# An antibody Fv against N-acetylglutamate synthase

A lysine on a β-strand of N-acetylglutamate synthase from Algoriphagus is the landmark of this site, where the third CDR loops of both antibody chains meet. Every structure and binding outcome here comes from prediction, and nothing has been measured.

Target: MKTNYNQRKFKIVQTSGAGELDSDQIFVYMQKGEILTCTYSGVGVLQGNILGKVDPSTGSLIFTYHQLNDQGELSSGICQSTPEFLDSGKIRLHEKWEWLSGKKGIGESILEEI

Starting Fv: VH: QVQLQESGPGLVKPSETLSLTCTVSGFFLPGYTIHWVRQAPGKGLEWLGVIYYSETTKYNTPFTSRLTISVDTSKNQFSLKLSSVTAADTAVYYCARGNIHYIDHWGQGTLVTVSS VL: EIVLTQSPDFQSVTPKEKVTITCRASQSVSVLLHWYQQKPDQSPKLLIKHAKYLESGIPSRFSGSGSGTDFTLTINSLEAEDAATYYCQQDLGWPWTFGQGTKLEIK

A model of the two together, with the target as the first chain:
Amino acid sequence: MKTNYNQRKFKIVQTSGAGELDSDQIFVYMQKGEILTCTYSGVGVLQGNILGKVDPSTGSLIFTYHQLNDQGELSSGICQSTPEFLDSGKIRLHEKWEWLSGKKGIGESILEEI
Amino acid sequence: QVQLQESGPGLVKPSETLSLTCTVSGFFLPGYTIHWVRQAPGKGLEWLGVIYYSETTKYNTPFTSRLTISVDTSKNQFSLKLSSVTAADTAVYYCARGNIHYIDHWGQGTLVTVSS
Amino acid sequence: EIVLTQSPDFQSVTPKEKVTITCRASQSVSVLLHWYQQKPDQSPKLLIKHAKYLESGIPSRFSGSGSGTDFTLTINSLEAEDAATYYCQQDLGWPWTFGQGTKLEIK
């Protein structure tokens, strides 16, 4: 069964680490084939982008992200996201990420489908 | 093909520092983690810590004062140093590759005996 | 820290039997639980990731199930080569932890 993220909406419900986004940010995922994309913004982040891939057998995501903050700083990172399929039919995403440039550190986030 | 190889002295005296090297090949480091796990004779697996490509580390709680994990990315070498060892630190030491969520490749392991 | 308790600690088994090993977590780990096989004098090998997904190259007689706190590894029609110690491991929280192991021996 292929998981499809196209036009599905997620919000951060738990996060740890040195992230730049708040819990009010809504992420609208787009998917074409196995390619995942998302453009986002929020308080302190002028624009961010996700480019990644979806494992068709598990629904797991691996993506890079890069963003420009409101202080003009660029940063990039990599995230590995594991879906938990809820009884409601919604998805909870368990994300583990690390900054690769611009910022340093690691973090973890839980996103839930709206 | 992914390869991880541990090396270092097999005998370490009590109170000294255990020092091991893990040489890796067959993959690009970004997005992977290197874990150290040990197994005392006849016992189970004990997670020691991890280092990320960005050099961020996490250590198991009992080891935070004695353990250092580091990397030299130009040599594809990871190091483990465990200070002030005792007989309780006698174990097979593994380095292992993870993809941040789980370990997918293990080294052969190397036995380190702490003895006078 | 999240404690993983496996059952049984040891089991003597006959080839072709169905074998079930359980792992219970002290708190929910969602689906973030993995299984490893360690044959005598060998390094561990990944069997199952994220509770139920078989690693490439692992025989289909192995399967995993569960979420939250209760997880099961099943070997359907055991083969002699499956004599090993099996460990569960969680990555929800730091530190990562392993279960104490379940040793399977052939009768």

Binder residues are marked HC (heavy chain) or LC (light chain), and unmarked residues belong to the target. Numbering runs sequentially along each chain and follows no antibody scheme.

At the start, the lysine, K96, forms a salt bridge with LC D91, while HC I100 and HC H101 lie against it and Q80. CDR-H2 covers E98 and I106, and CDR-L1 meets T82, E84 and H94. Each variant is built on the running best, initially the starting Fv.

## Around E98, Q80 and E84

HC S54→A is predicted to render the binder neither more nor less potent at binding the target. This CDR-H2 serine hydrogen-bonds to E98 through both side chain and backbone. Alanine keeps the backbone bond and rests against E98, while HC Y53 gains a backbone bond there. The hydroxyl seems dispensable, but the replacement is not kept.

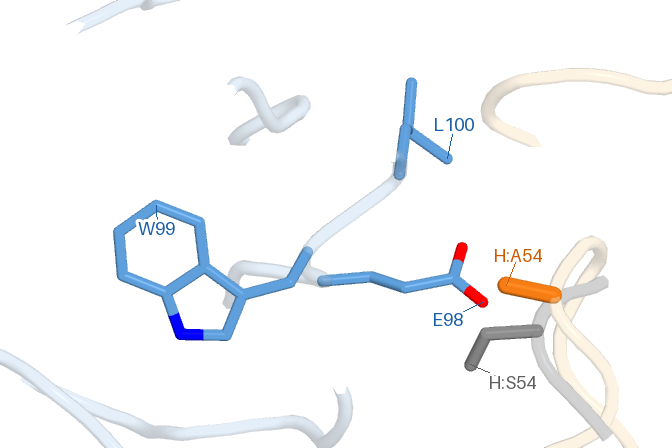
HC S54→A near E98, W99 and L100, with the old side chain gray, the new one orange and target residues blue. These views use one predicted model apiece and draw its polar contacts as dashes; some don't hold up in repeat predictions, and the text doesn't count them.

Versus the running best, HC G31→P with LC S30→D is predicted to bind far worse, and is dropped. The CDR-H1 glycine makes a backbone hydrogen bond to Q80, and the CDR-L1 serine bonds to E84 and H94. The variant cannot be placed reliably on the target. Proline may strain its loop and aspartate may repel E84, but their effects cannot be separated.

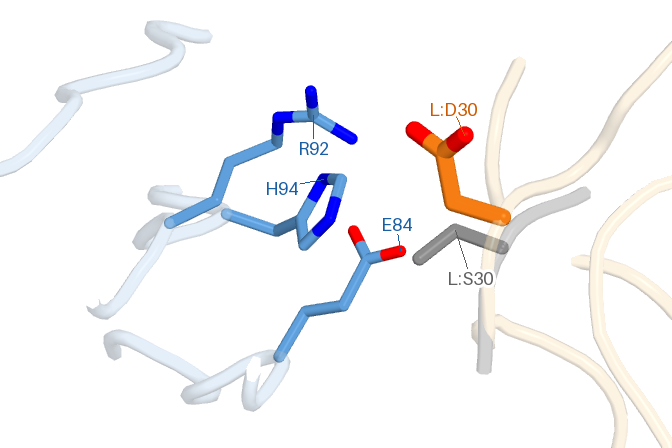
LC S30→D beside target E84, R92 and H94.

## CDR-L2 and the neighboring loops

Introduce LC Y53→F with LC L92→F and what you get is a predicted improvement in binding. In CDR-L2, the ring sheds its hydroxyl and touches S57 as well as T58. In CDR-L3, phenylalanine only grazes K96 and E108, as leucine does. Neither replacement can be credited alone, and both enter the running best.

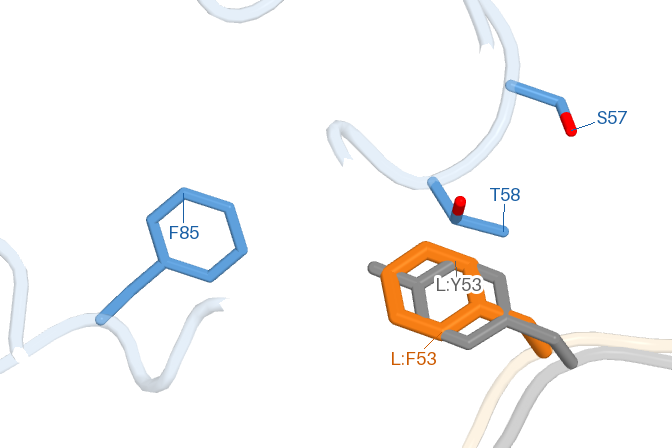
LC Y53→F beside target S57, T58 and F85.

LC V31→Y renders the binder far less potent in the prediction, and is discarded. Valine sits against E84, whereas tyrosine leaves no dependable model of the complex. The ring is plausibly too large for this spot in CDR-L1.

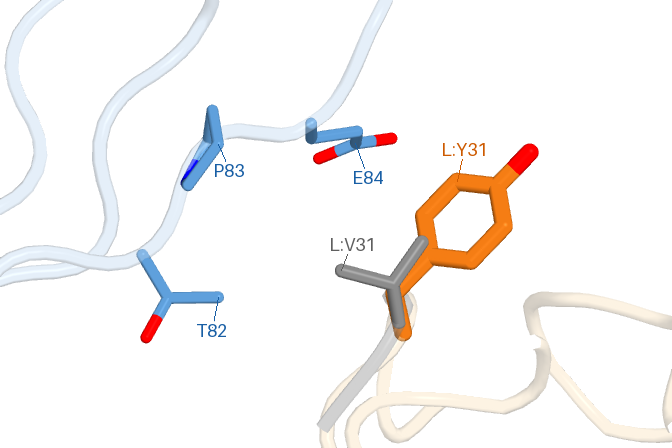
LC V31→Y near target T82, P83 and E84.

Versus the running best, HC G31→Q is expected to bind worse. Glutamine keeps the backbone bond to Q80 and reaches I62, but HC Y53 loses contact with L100. Glycine stays, and its small size or backbone freedom may be what suits the loop.

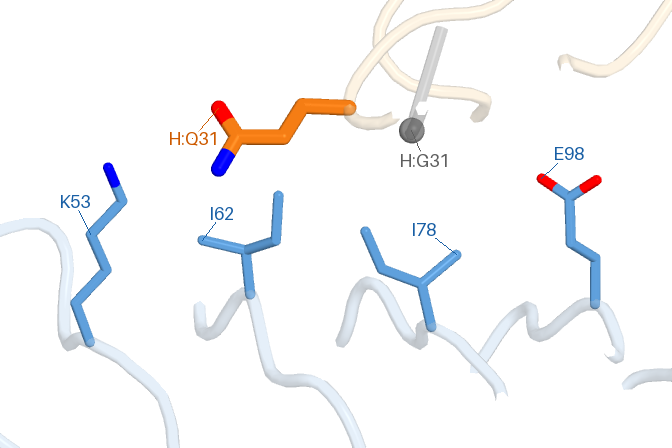
HC G31→Q with target K53, I62, I78 and E98.

Introduce LC K52→E and computed binding does not shift appreciably. The CDR-L2 lysine only brushes F85, and glutamate finds no lasting partner, though LC F53 picks up K2. Charge seems to matter little at this peripheral position, and lysine stays.

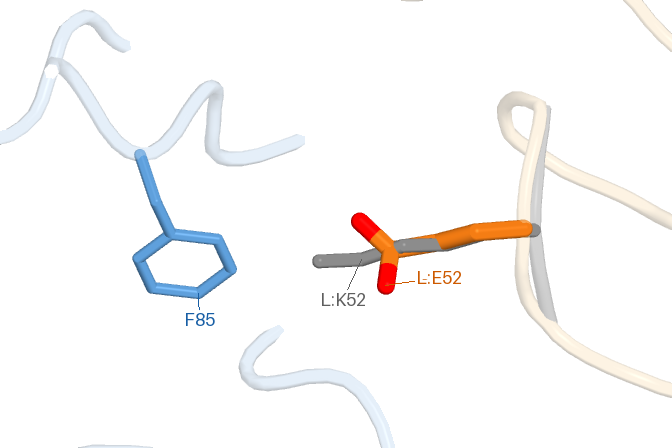
LC K52→E near target F85.

HC Y53→R with LC F53→Y leaves predicted potency about the same, and neither is kept. In CDR-H2, tyrosine's contact with L100 gives way to arginine's faint one with E98, while HC P30 takes up L100. The restored LC tyrosine holds T58 but not S57, and LC S30 settles against H94. These gains and losses may balance.

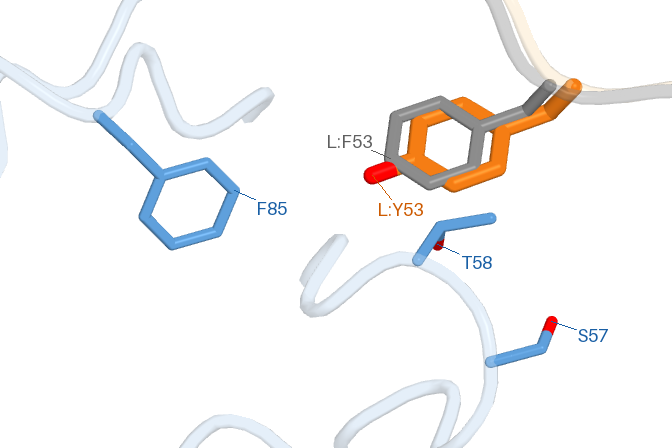
LC F53→Y beside target S57, T58 and F85.

Versus the running best, LC S30→D with LC V31→L is modelled to bind far worse, and is dropped. Serine's bonds to E84 and H94 and valine's contact with E84 give way to an uncertain placement. Both variants with this aspartate fare badly, which fits repulsion by E84, although neither isolates it and leucine may add crowding.

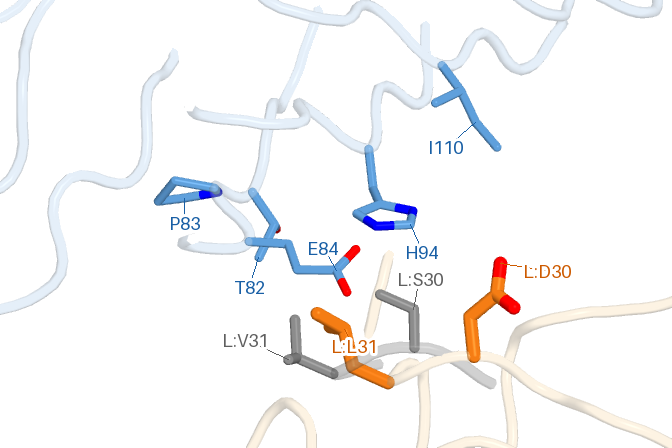
LC S30→D and LC V31→L near target T82, P83, E84 and H94.

## CDR-H3 and the surface around K96

Introduce HC I100→F, LC S30→T and LC F53→Y, and predicted binding improves. Where isoleucine touches Q80 and K96, phenylalanine also spans I78, W97 and E98 and makes a backbone bond to K96. The LC threonine merely skims H94, without serine's hydrogen bonds, and the LC tyrosine trades S57 and T58 for a glancing contact with F85. Bonds from HC N99 to Q80 and LC W94 to E108 also disappear. The broader HC ring is a plausible cause of the gain, but is not tested alone. All three carry forward.

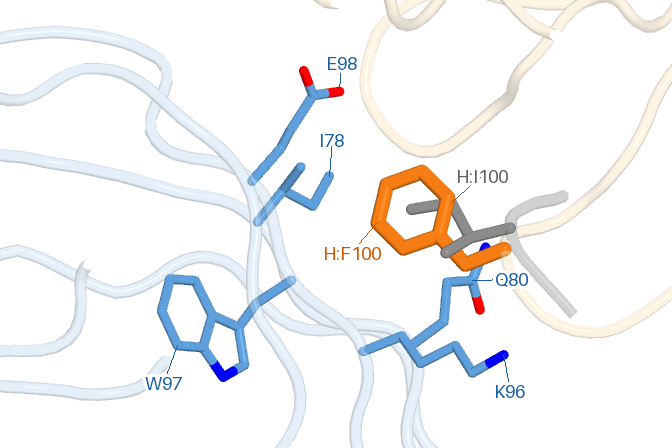
HC I100→F among target I78, Q80, K96, W97 and E98.

HC F100→D is predicted to render the binder less potent, so phenylalanine stays. Aspartate retains Q80 and K96, including the backbone bond, but gives up I78, W97 and E98. New contacts from HC Y53 and HC S54 to E98, and from LC W94 to E108, do not compensate. Broad nonpolar coverage appears to be worth more here than a negative charge near K96.

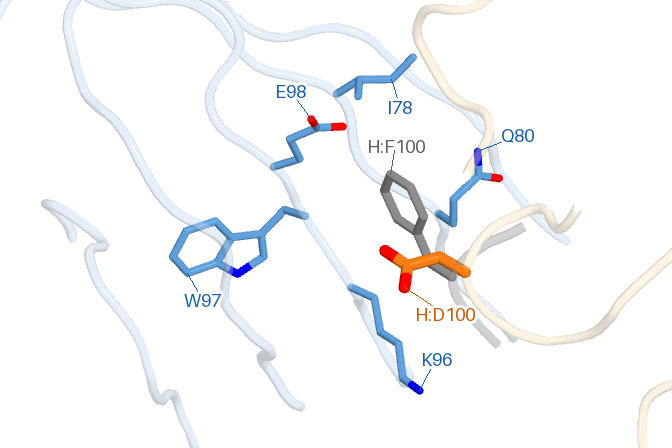
HC F100→D among target I78, Q80, K96, W97 and E98.

Versus the running best, the combination of HC P30→I, HC H101→S and LC D91→Y is computed to bind about equally well. Isoleucine lies against L100, which proline only grazes. Serine still touches Q80 but lacks histidine's bond to its backbone and contacts with H94 and K96. Tyrosine exchanges the K96 salt bridge for packing, keeps the backbone bond and adds a hydrogen bond to T82. Elsewhere, LC F92 bonds to K96 and LC W94 to E108, while HC G31 releases Q80 and HC Y53 leaves L100. The changes may offset one another, and none is kept.

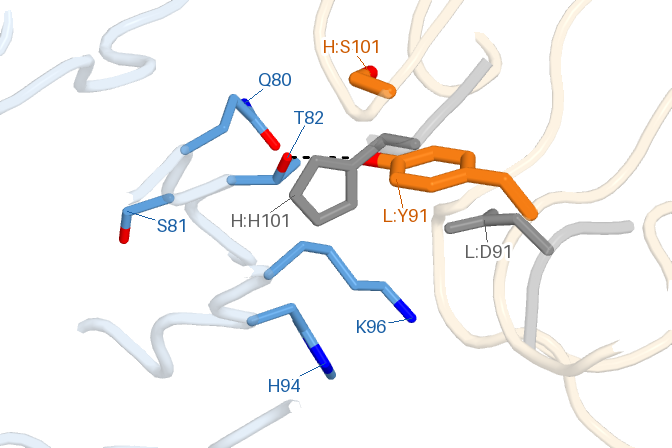
HC H101→S and LC D91→Y near target Q80, T82, H94 and K96.

## The flanks at H94 and L100

Introduce HC Y53→Q, HC K58→F and LC V31→Y, and the prediction is a steep decline in binding. Glutamine only skims E98 and L100, loosening the hold on L100, while phenylalanine touches I106 as lysine does. The LC tyrosine bonds to and rests on H94 in place of valine's contact with E84. HC H101 gains E95, but HC T56 loses I106 and LC L32 loses H94. All three replacements are dropped, with the LC tyrosine the main suspect given its result alone.

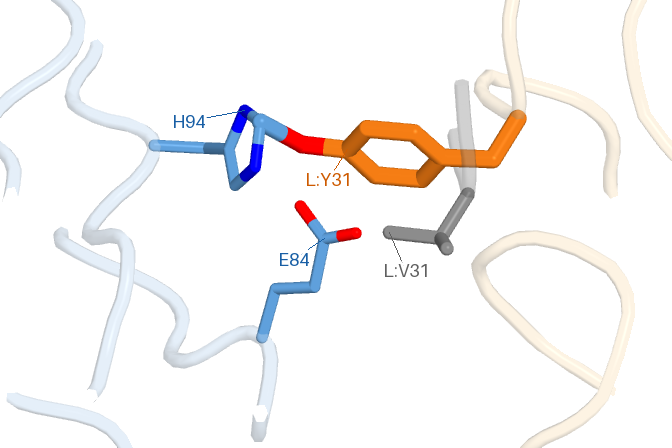
LC V31→Y beside target E84 and H94.

HC Y32→D is predicted to render the binder more potent, and joins the running best. Neither residue at this CDR-H1 position holds a steady contact with the target, so direct contacts do not explain the gain. The effect may be indirect, since HC P30 now meets L100, HC Y53 makes a backbone bond to E98, and HC S54 leans on E98.

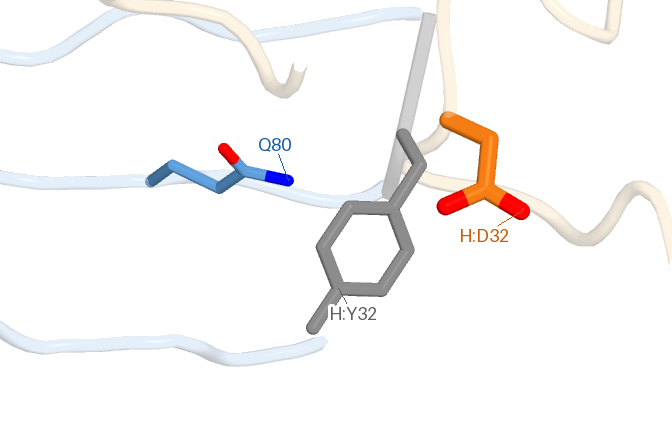
HC Y32→D with target Q80.

Versus the running best, HC H101→Y with LC V31→T and LC L32→F is expected to bind worse, and is set aside. Tyrosine keeps histidine's contacts with Q80, T82 and K96 and adds a bond to the H94 backbone. Threonine loses valine's contact with E84, and phenylalanine covers T82 and H94 as leucine does. HC G31 gains a backbone bond to E98, but HC Y53 and HC S54 each lose an interaction there, and HC F100 leaves I78. The larger rings may displace their neighbors, though no single replacement can be blamed.

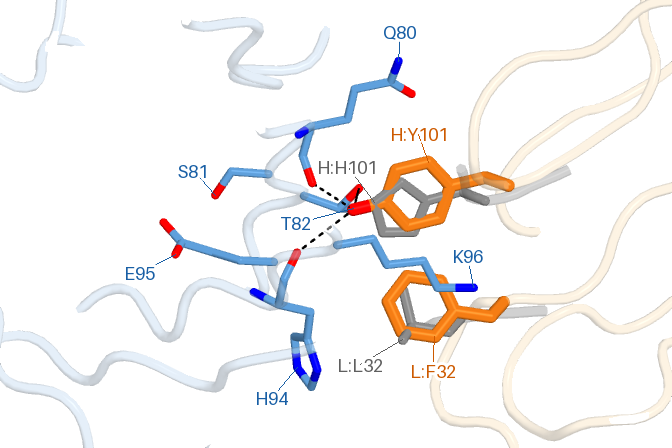
HC H101→Y and LC L32→F near target Q80, T82, H94 and K96.

Introduce HC P30→I and what you get is essentially no shift in predicted binding. Both side chains lie against I78 and L100, suggesting that either nonpolar shape serves. Proline stays.

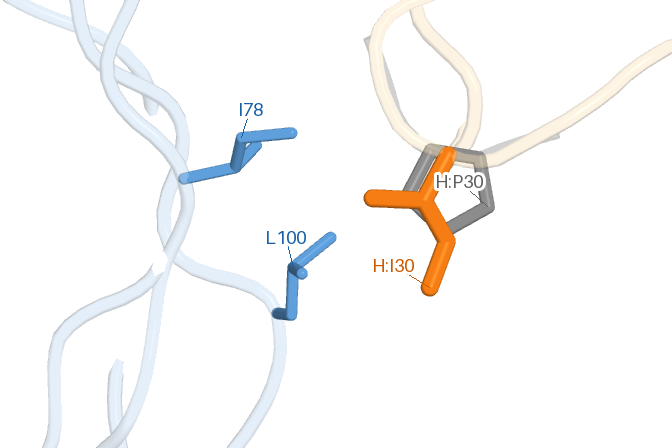
HC P30→I beside target I78 and L100.

## The whole interface

The overall best carries HC Y32→D, HC I100→F, LC S30→T and LC L92→F, with LC Y53 back as it began. It is predicted to bind far better than the start, and its interface is modelled with confidence.

Final Fv: VH: QVQLQESGPGLVKPSETLSLTCTVSGFFLPGDTIHWVRQAPGKGLEWLGVIYYSETTKYNTPFTSRLTISVDTSKNQFSLKLSSVTAADTAVYYCARGNFHYIDHWGQGTLVTVSS VL: EIVLTQSPDFQSVTPKEKVTITCRASQSVTVLLHWYQQKPDQSPKLLIKHAKYLESGIPSRFSGSGSGTDFTLTINSLEAEDAATYYCQQDFGWPWTFGQGTKLEIK

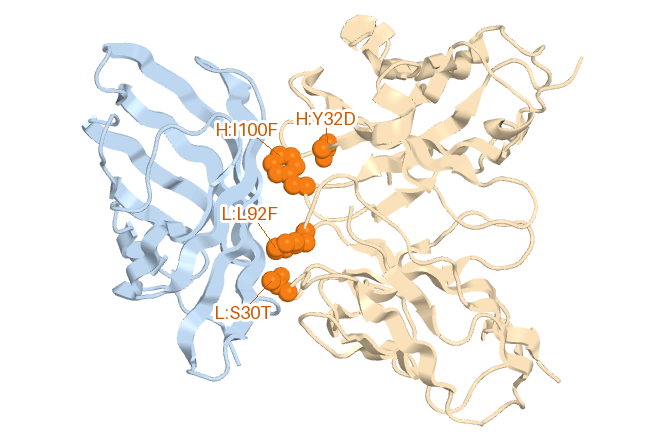
The final complex, with the target pale blue, the binder pale orange and side chains that differ from the start as orange spheres.

At the center, the predictions favor an aromatic ring at HC 100, spread over I78, Q80, K96, W97 and E98. Beside it, HC H101 hydrogen-bonds to Q80 and T82 and LC D91 pairs with K96, although one variant replaces both at no predicted cost. CDR-H2 supplies hydrogen bonds to E98 and covers I106, while LC H50 bonds to T82 and LC W94 to E108.

Around that center, the predictions favor a nonpolar residue at HC 30, glycine at HC 31 and aspartate over tyrosine at HC 32. Near E84 and H94, they favor serine or threonine at LC 30 and a compact valine at LC 31. They argue against aspartate at HC 100, glutamine at HC 31 and, most strongly, tyrosine at LC 31. Aspartate at LC 30 and proline at HC 31 also look best avoided, though each appears only alongside another replacement.